# Nanobody replacements against a DUF4907 protein

The target was the DUF4907 domain-containing protein from Rhabdobacter roseus.

Target sequence: MVFSRKSTFTLEVQPTASGWGYLIRQEGRVVIDQPTIPVVPGQRSFATRQQAQRVGELVLTKMRAGRFPPTLSLPELDSLGAL

Starting nanobody, numbered sequentially: QVQLVESGGGLVQAGGSLRLSCAVSGRTSSSSPFGWFRQAPGKEREFVATIRWSDGSTLYADSVKGRFTISRDTAKNMVFLQMNSLKIEDTALYYCAVSTRKVRGFLIYVETYDYWGQGTQVTVSS

This is the structural model for those sequences.
């Protein structure tokens, strides 16, 4: 159970001028600054903190699995209620 | 207000190298990331690499890490992409981009970049 390698990525959801976004840090250093919904044109922020949290958690999961960039699809965003 | 012009693309054999250049004019923030993206036929534009202007720190897509190097020349106001060990799957139209956002980290998605060049074609043959 505790065999997994130490995770260095953390998620922080934060407000933006028009909604919500998130930061992902690696060992304290901000590596991703995402003020808008990924993949969606128009530079629109998440409408709610909960939407930003859910999408950020998926991104974090992909990064911890060694995937960079942590690609997202419109179906994934839709299933998370973030569109 | 910001113009980006890519150059240095061309036809190269697999295993070869190319250096792309991006000439930047107009106003940008010292904290804004510059990025290289690419678009292969039938695919969406994808992240390749990014650099912060102020300190030169970088971030790479896994598919290019160890083979490509992004850099900048602050005196000449240029961004570069050195591409080594090129593979057929690196064939794409390569875009330089910059964001006007003042951010604390990196921006890795197309929609977060505000200004784009017209692209330079890289074709890798067997």
């Amino acid at each position: 159970m505790v065999f997994s390698r130490k995770s260095t990525f953390t998620l922080e959801v934060q407000p933006t001028a028009s909604g919500w976004g998130y930061l992902i840090r690696q060992e304290g250093r901000v590596v991703i600054d995402q003020p808008t919904i990924p993949v969606v044109p128009g530079q629109r922020s998440f409408a709610t903190r909960q939407q930003a949290q859910r999408v950020g958690e998926l991104v974090l999961t992909k990064m911890r699995a060694g995937r960079f960039p942590p690609t997202l699809s419109l179906p994934e965003l839709d299933s998370l209620g973030a569109l | 207000q910001v113009q980006l012009v890519e150059s240095g693309g061309g036809l190269v054999q697999a295993g070869g190298s190319l250096r792309l250049s991006c000439a930047v004019s107009g106003r940008t923030s010292s904290s804004s990331p510059f990025g290289w993206f690419r678009q292969a036929p039938g695919k969406e534009r994808e992240f390749v690499a990014t650099i912060r202007w102020s300190d030169g720190s970088t971030l790479y897509a896994d598919s290019v890490k160890g083979r490509f190097t992004i850099s900048r020349d602050t005196a000449k106001n240029m961004v570069f992409l050195q591409m080594n060990s090129l593979k057929i799957e690196d064939t794409a139209l390569y875009y330089c981009a910059v964001s006007t956002r003042k951010v604390r980290g990196f921006l890795i998605y197309v929609e977060t970049y505000d200004y784009w060049g017209q692209g330079t074609q890289v074709t890798v043959s067997s």

All structures and binding effects described here, however plausible, were computed rather than measured.

## CDR2 and the later part of CDR3

The first mutant, L59I/Y113D, was predicted to diminish binding relative to the starting design, which remained the template. In CDR2, L59 had rested against target F68, while Y113 in CDR3 had only grazed target Q43. The mutant could not be placed reliably, leaving the cost of either replacement unknown.

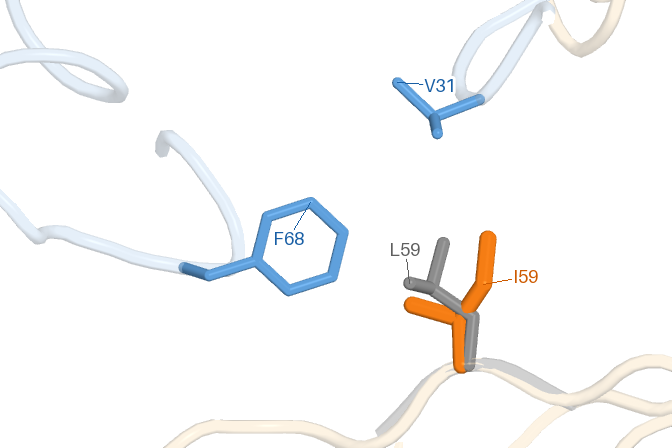
L59I overlaid on the earlier pose near target V31 and F68, with the old side chain gray, the new one orange and target residues blue. In every panel, a dashed line is a polar contact in that particular model; the description keeps to bonds found in a majority of the models.

L107M/Y109R, both in CDR3, was predicted to diminish binding sharply. L107 had made little contact, but Y109 had lain against target Q34 and P38 and hydrogen-bonded to the P70 backbone. Exchanging that ring for a flexible, charged chain may have been costly, though no dependable pose emerged to show it.

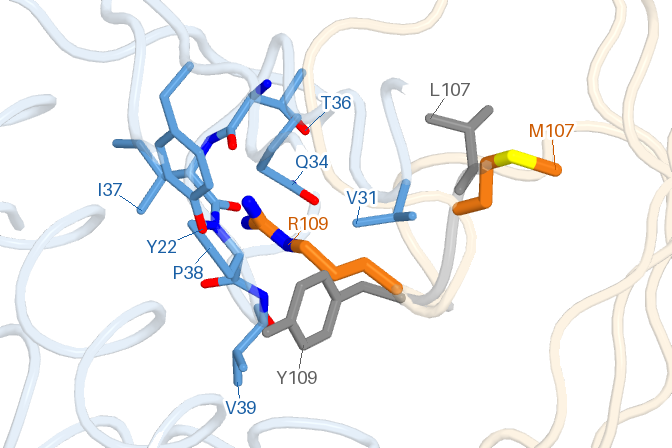
L107M/Y109R overlaid on the earlier pose near target Q34, T36, P38 and V39.

E111N/T112D, further along CDR3, was predicted to boost binding and became the template. E111 had contacted target P38, V39 and V40, hydrogen-bonding to the V39 backbone. The shorter N111 bonded to the backbones of both V39 and V40, as suits an amide that can donate and accept. D112 hydrogen-bonded to target Q34, which T112 had only brushed, and binder R101 switched its bond from target Q43 to T36. Either replacement could have supplied the gain.

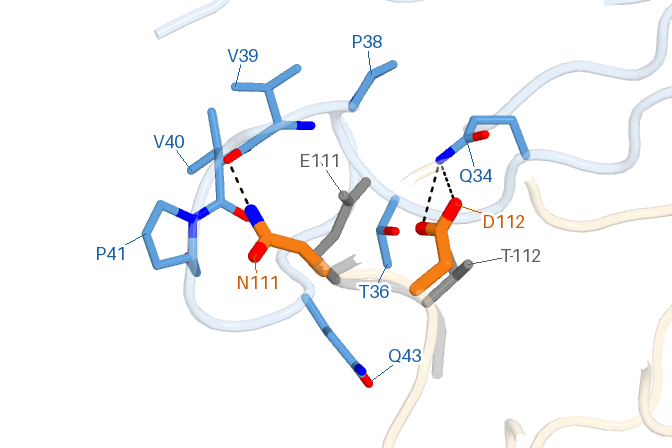
E111N/T112D beside target Q34, T36, V39, V40 and Q43.

## CDR1

A boost in binding was predicted for the nanobody replacement P33L, which was also carried forward. Neither proline nor leucine touched the target consistently, but binder N111 gained a hydrogen bond to the target's I37 backbone. Any benefit was presumably indirect, and the contacts did not reveal how it arose.

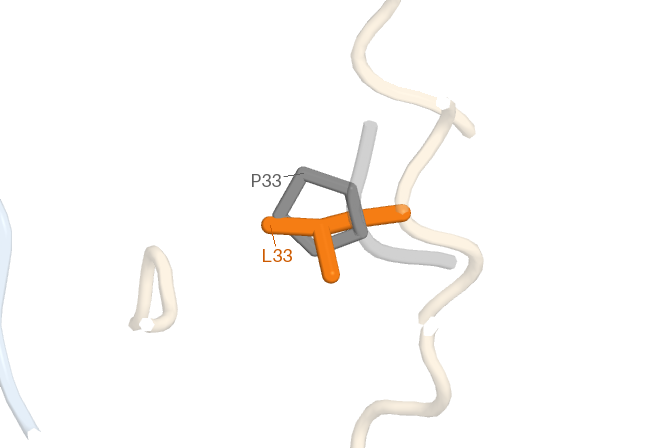
P33L, with no target residue close enough to be drawn.

## CDR3 along the target's strand and loops

I108Y was predicted to diminish binding greatly. I108 had nestled against target I32, F68 and P70. Tyrosine traded F68 for P69 and bonded to the P70 backbone, while binder Y109 lost its own bond there and shifted toward target T71 and L72. Binder F106 also lost its backbone pairing with target D33. The larger ring apparently displaced its neighbours.

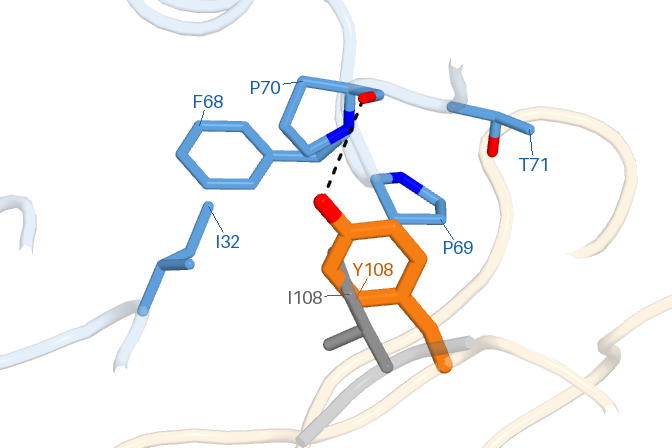
I108Y among target I32, F68, P69, P70 and T71.

For V103N/G105I, the prediction was again greatly diminished binding. V103 had leaned on target D33, and G105 had skimmed the target strand at V30, V31 and D33. A branched side chain might crowd a spot held by glycine, but the pose was too uncertain to confirm this or to separate the replacements.

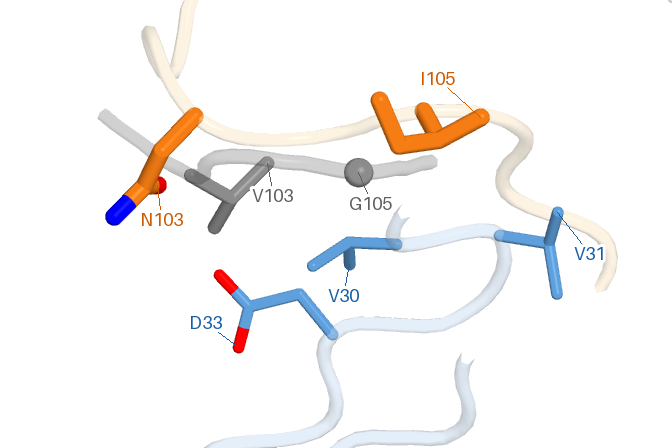
V103N/G105I near target V30, V31 and D33.

V103P/N111I was also predicted to diminish binding substantially. Proline nearly lost touch with target D33. Isoleucine contacted target V39 and P41 but could not reproduce the asparagine's side-chain hydrogen bonds. Binder D112 and D114 lost their bonds to target Q34 and Q43, and a new salt bridge between binder R104 and target D33 evidently did not compensate.

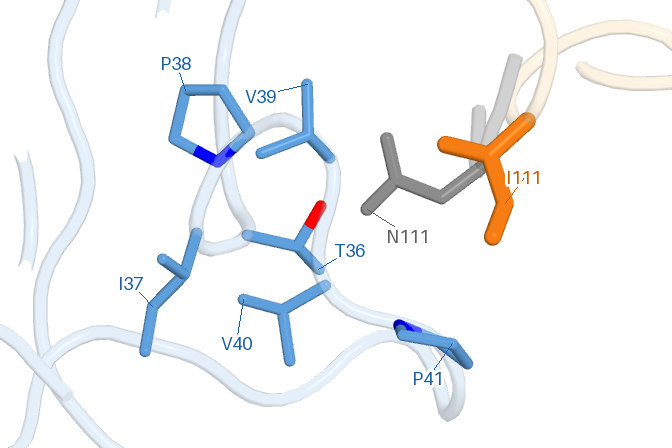
N111I against the target loop from T36 to P41.

On its own, Y109N was predicted to diminish binding. Asparagine stayed against target P38 and hydrogen-bonded to Q34, but gave up the tyrosine's bond to the P70 backbone. Binder D112 meanwhile lost its bond to Q34. Tyrosine's length probably mattered because it spanned separate target loops.

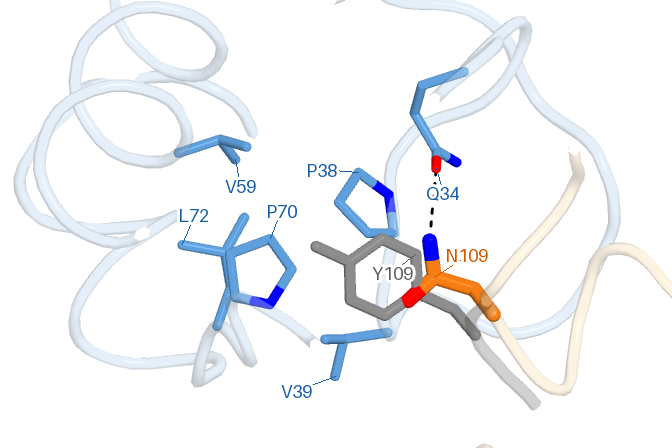
Y109N near target Q34, P38 and P70.

V103I left predicted binding essentially unchanged and was not adopted. Isoleucine rested on target D33 just as valine had, so its extra carbon seemed to fit without finding a new partner.

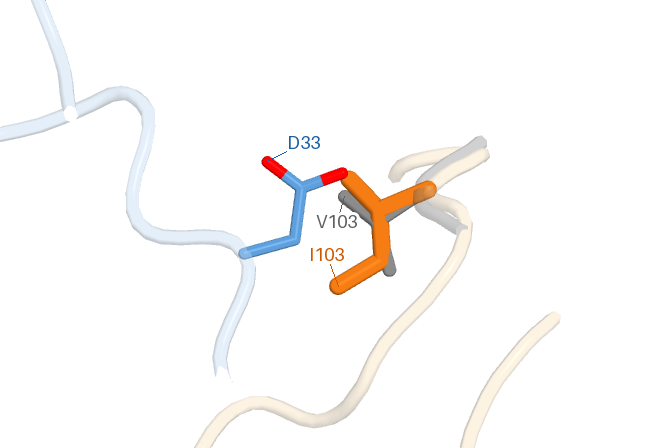
V103I beside target D33.

R104Y/F106M was predicted to diminish binding markedly. R104 had hydrogen-bonded to target Q14 and touched V30, while sitting near the like-charged R25. Tyrosine kept only the backbone bond to target D33. M106 preserved the backbone pairing with target V31 and D33 but lost the phenylalanine's packing against V31. Backbone pairing alone therefore seemed insufficient, although the responsible replacement was not isolated.

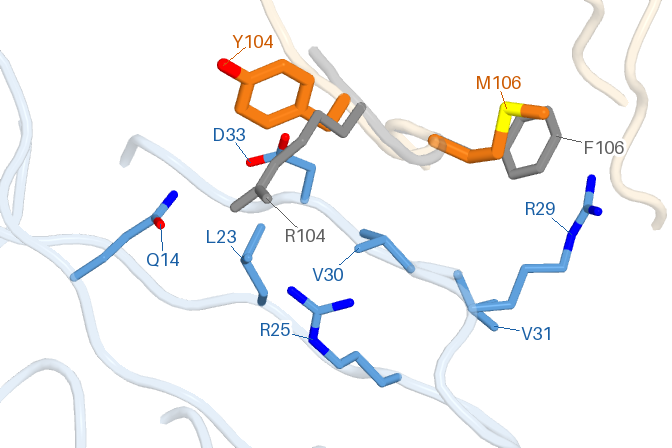
R104Y/F106M near target Q14, R25, V30, V31 and D33.

## The CDR2 edge

With S57K, predicted binding stayed about the same, and the template kept its serine. S57 had made no lasting contact, whereas lysine brought a positive charge near target R29. Any repulsion appeared to matter little, perhaps because both long side chains could move apart.

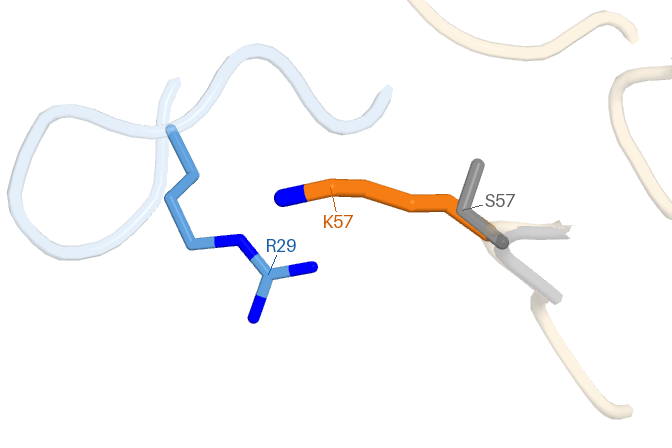
S57K near target R29.

## CDR3 and its neighbouring contacts

R104L/I108Y was predicted to diminish binding severely. Leucine retained the contact with target V30 and the backbone bond to D33, but not the bond to Q14. Y108 again left target F68, with the same disturbances at binder F106 and Y109. Since I108Y alone had produced a large predicted loss, this mutant said little about leucine.

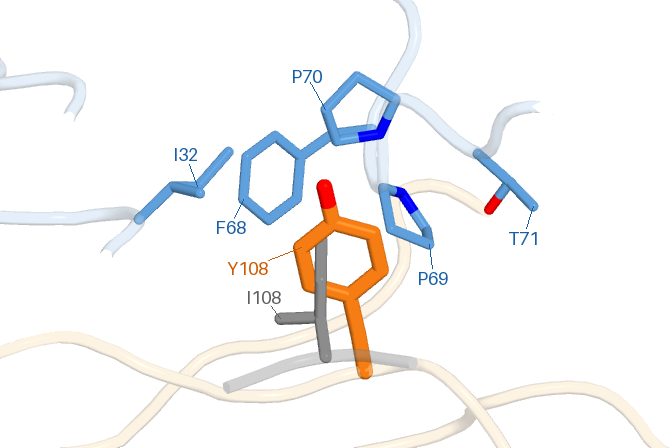
I108Y beside target I32, F68, P69 and P70.

A large drop in binding was likewise predicted for I108L/N111K. L108 held on to target I32 and F68 but missed P70. K111 hydrogen-bonded to target T36 and the I37 backbone, abandoning V39, V40 and Q43. The bonds from binder D112 and D114 also disappeared. Lysine may have been too long for this site, though the altered shape at 108 could also have contributed.

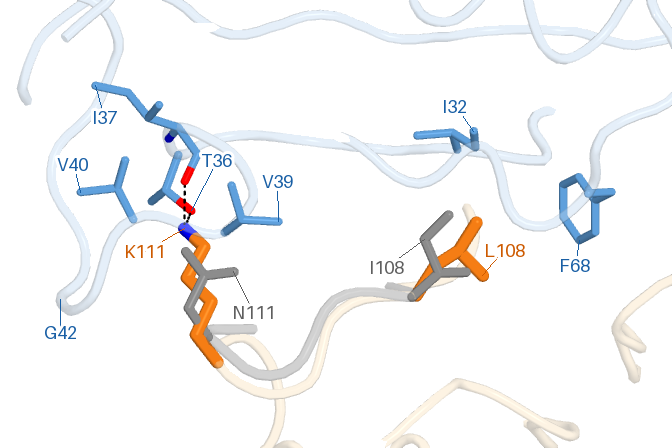
I108L/N111K near target I32, T36, I37, V39, V40 and F68.

D112S/D114S was predicted to diminish binding. The aspartates had hydrogen-bonded to target Q34 and Q43, respectively, and the shorter serines kept neither bond. Binder N111 also loosened its hold on target V39 and V40, although R101 regained its bond to Q43. The carboxylates probably suited the glutamine amides and helped position the loop.

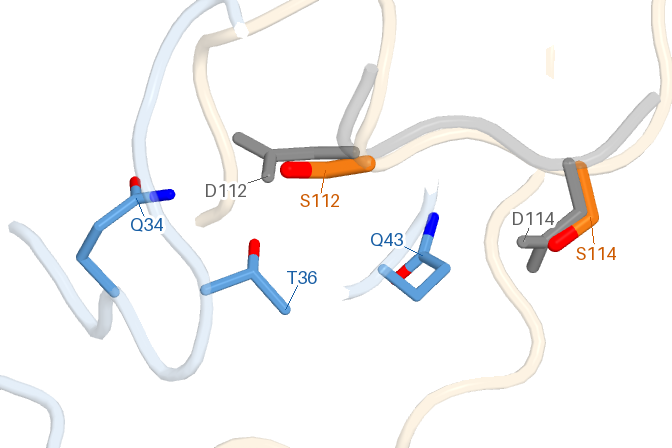
D112S/D114S near target Q34, T36 and Q43.

For G105A/N111F, binding was predicted to diminish steeply. Alanine pressed against target V30 and V31 where glycine had made only light contact, and binder F106 lost its backbone pairing with V31. F111 covered target V39, V40 and P41 without any of the asparagine's hydrogen bonds. At one or both sites, added nonpolar contact was apparently a poor exchange for hydrogen bonding.

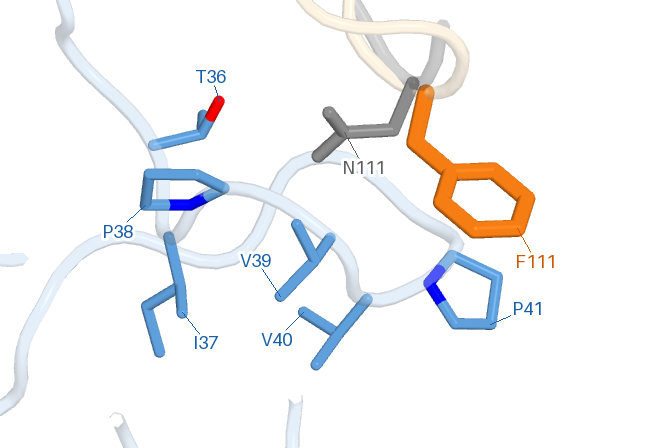
N111F against target V39, V40 and P41.

L59P/N111I was predicted to diminish binding considerably. In CDR2, proline kept the leucine's contact with target F68 but lost V31. I111 once more lay against target V39 and P41 without hydrogen bonds. The repeated pattern cast suspicion on nonpolar residues at 111, but none was tried alone.

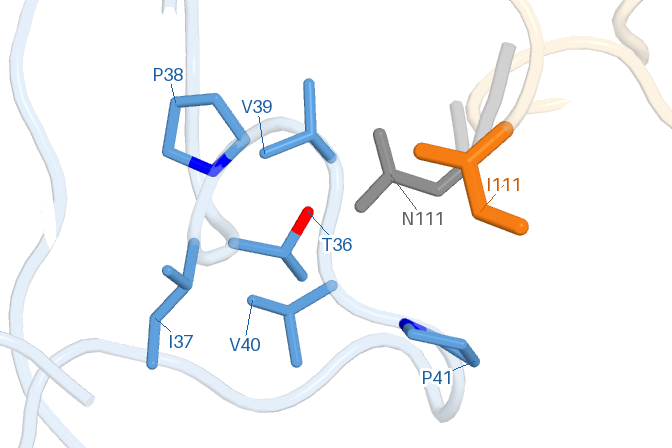
N111I beside target V39, V40 and P41.

V103L/R104T was predicted to boost binding and became the template. L103 reached target P35 as well as D33. T104 kept the backbone bond to D33 and added one from its hydroxyl, while giving up target Q14 and V30 and removing the positive charge near R25. Binder G105 gained a backbone bond to D33 and R101 a bond to Q43, although N111 lost its bonds to I37 and V40. Charge relief alone was a doubtful explanation, because the earlier mutants with tyrosine or leucine at 104 had shared it. A closer fit around D33 seemed likely, with the credit undivided between the replacements.

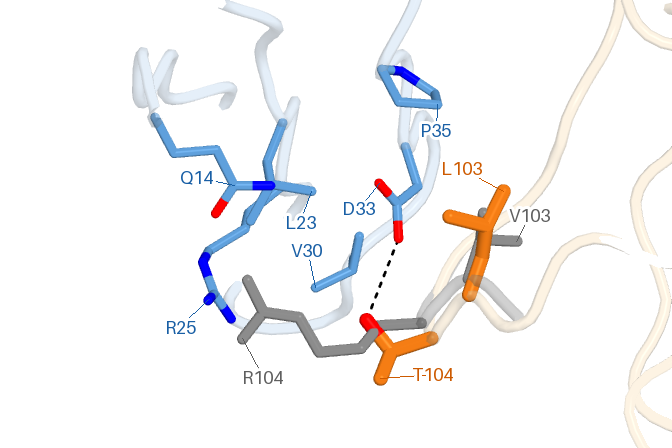
V103L/R104T near target Q14, R25, V30, D33 and P35.

## The whole interface

The best design overall carried P33L/V103L/R104T/E111N/T112D. It had a confidently modelled interface and was predicted to bind far better than the starting nanobody.

Final sequence: QVQLVESGGGLVQAGGSLRLSCAVSGRTSSSSLFGWFRQAPGKEREFVATIRWSDGSTLYADSVKGRFTISRDTAKNMVFLQMNSLKIEDTALYYCAVSTRKLTGFLIYVNDYDYWGQGTQVTVSS

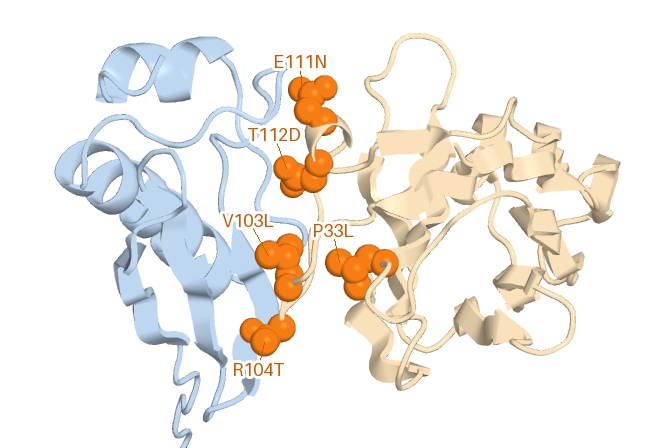
The final complex, with the target pale blue, the nanobody pale orange and the side chains that differ from the start as orange spheres.

The predictions favored a CDR3 that paired its backbone with target V31 and D33, using leucine at 103, a small hydroxyl-bearing residue at 104, glycine at 105 and phenylalanine at 106. The target's nonpolar patch of I32, F68 and P70 suited isoleucine at 108, with binder L59 and framework F47 and D62 contacting the F68–P69 segment. Tyrosine at 109 linked target P38 to P70. The target loop around V39 favored a short amide at 111, and target Q34, T36 and Q43 suited aspartates at 112 and 114. Away from the interface, leucine was preferred to proline at binder position 33.

The clearest choices to avoid, each predicted to diminish binding on its own, were tyrosine at 108 and asparagine at 109. On the weaker evidence of paired replacements, the predictions also disfavored side chains at 105, nonpolar residues or lysine at 111, and serines at 112 and 114.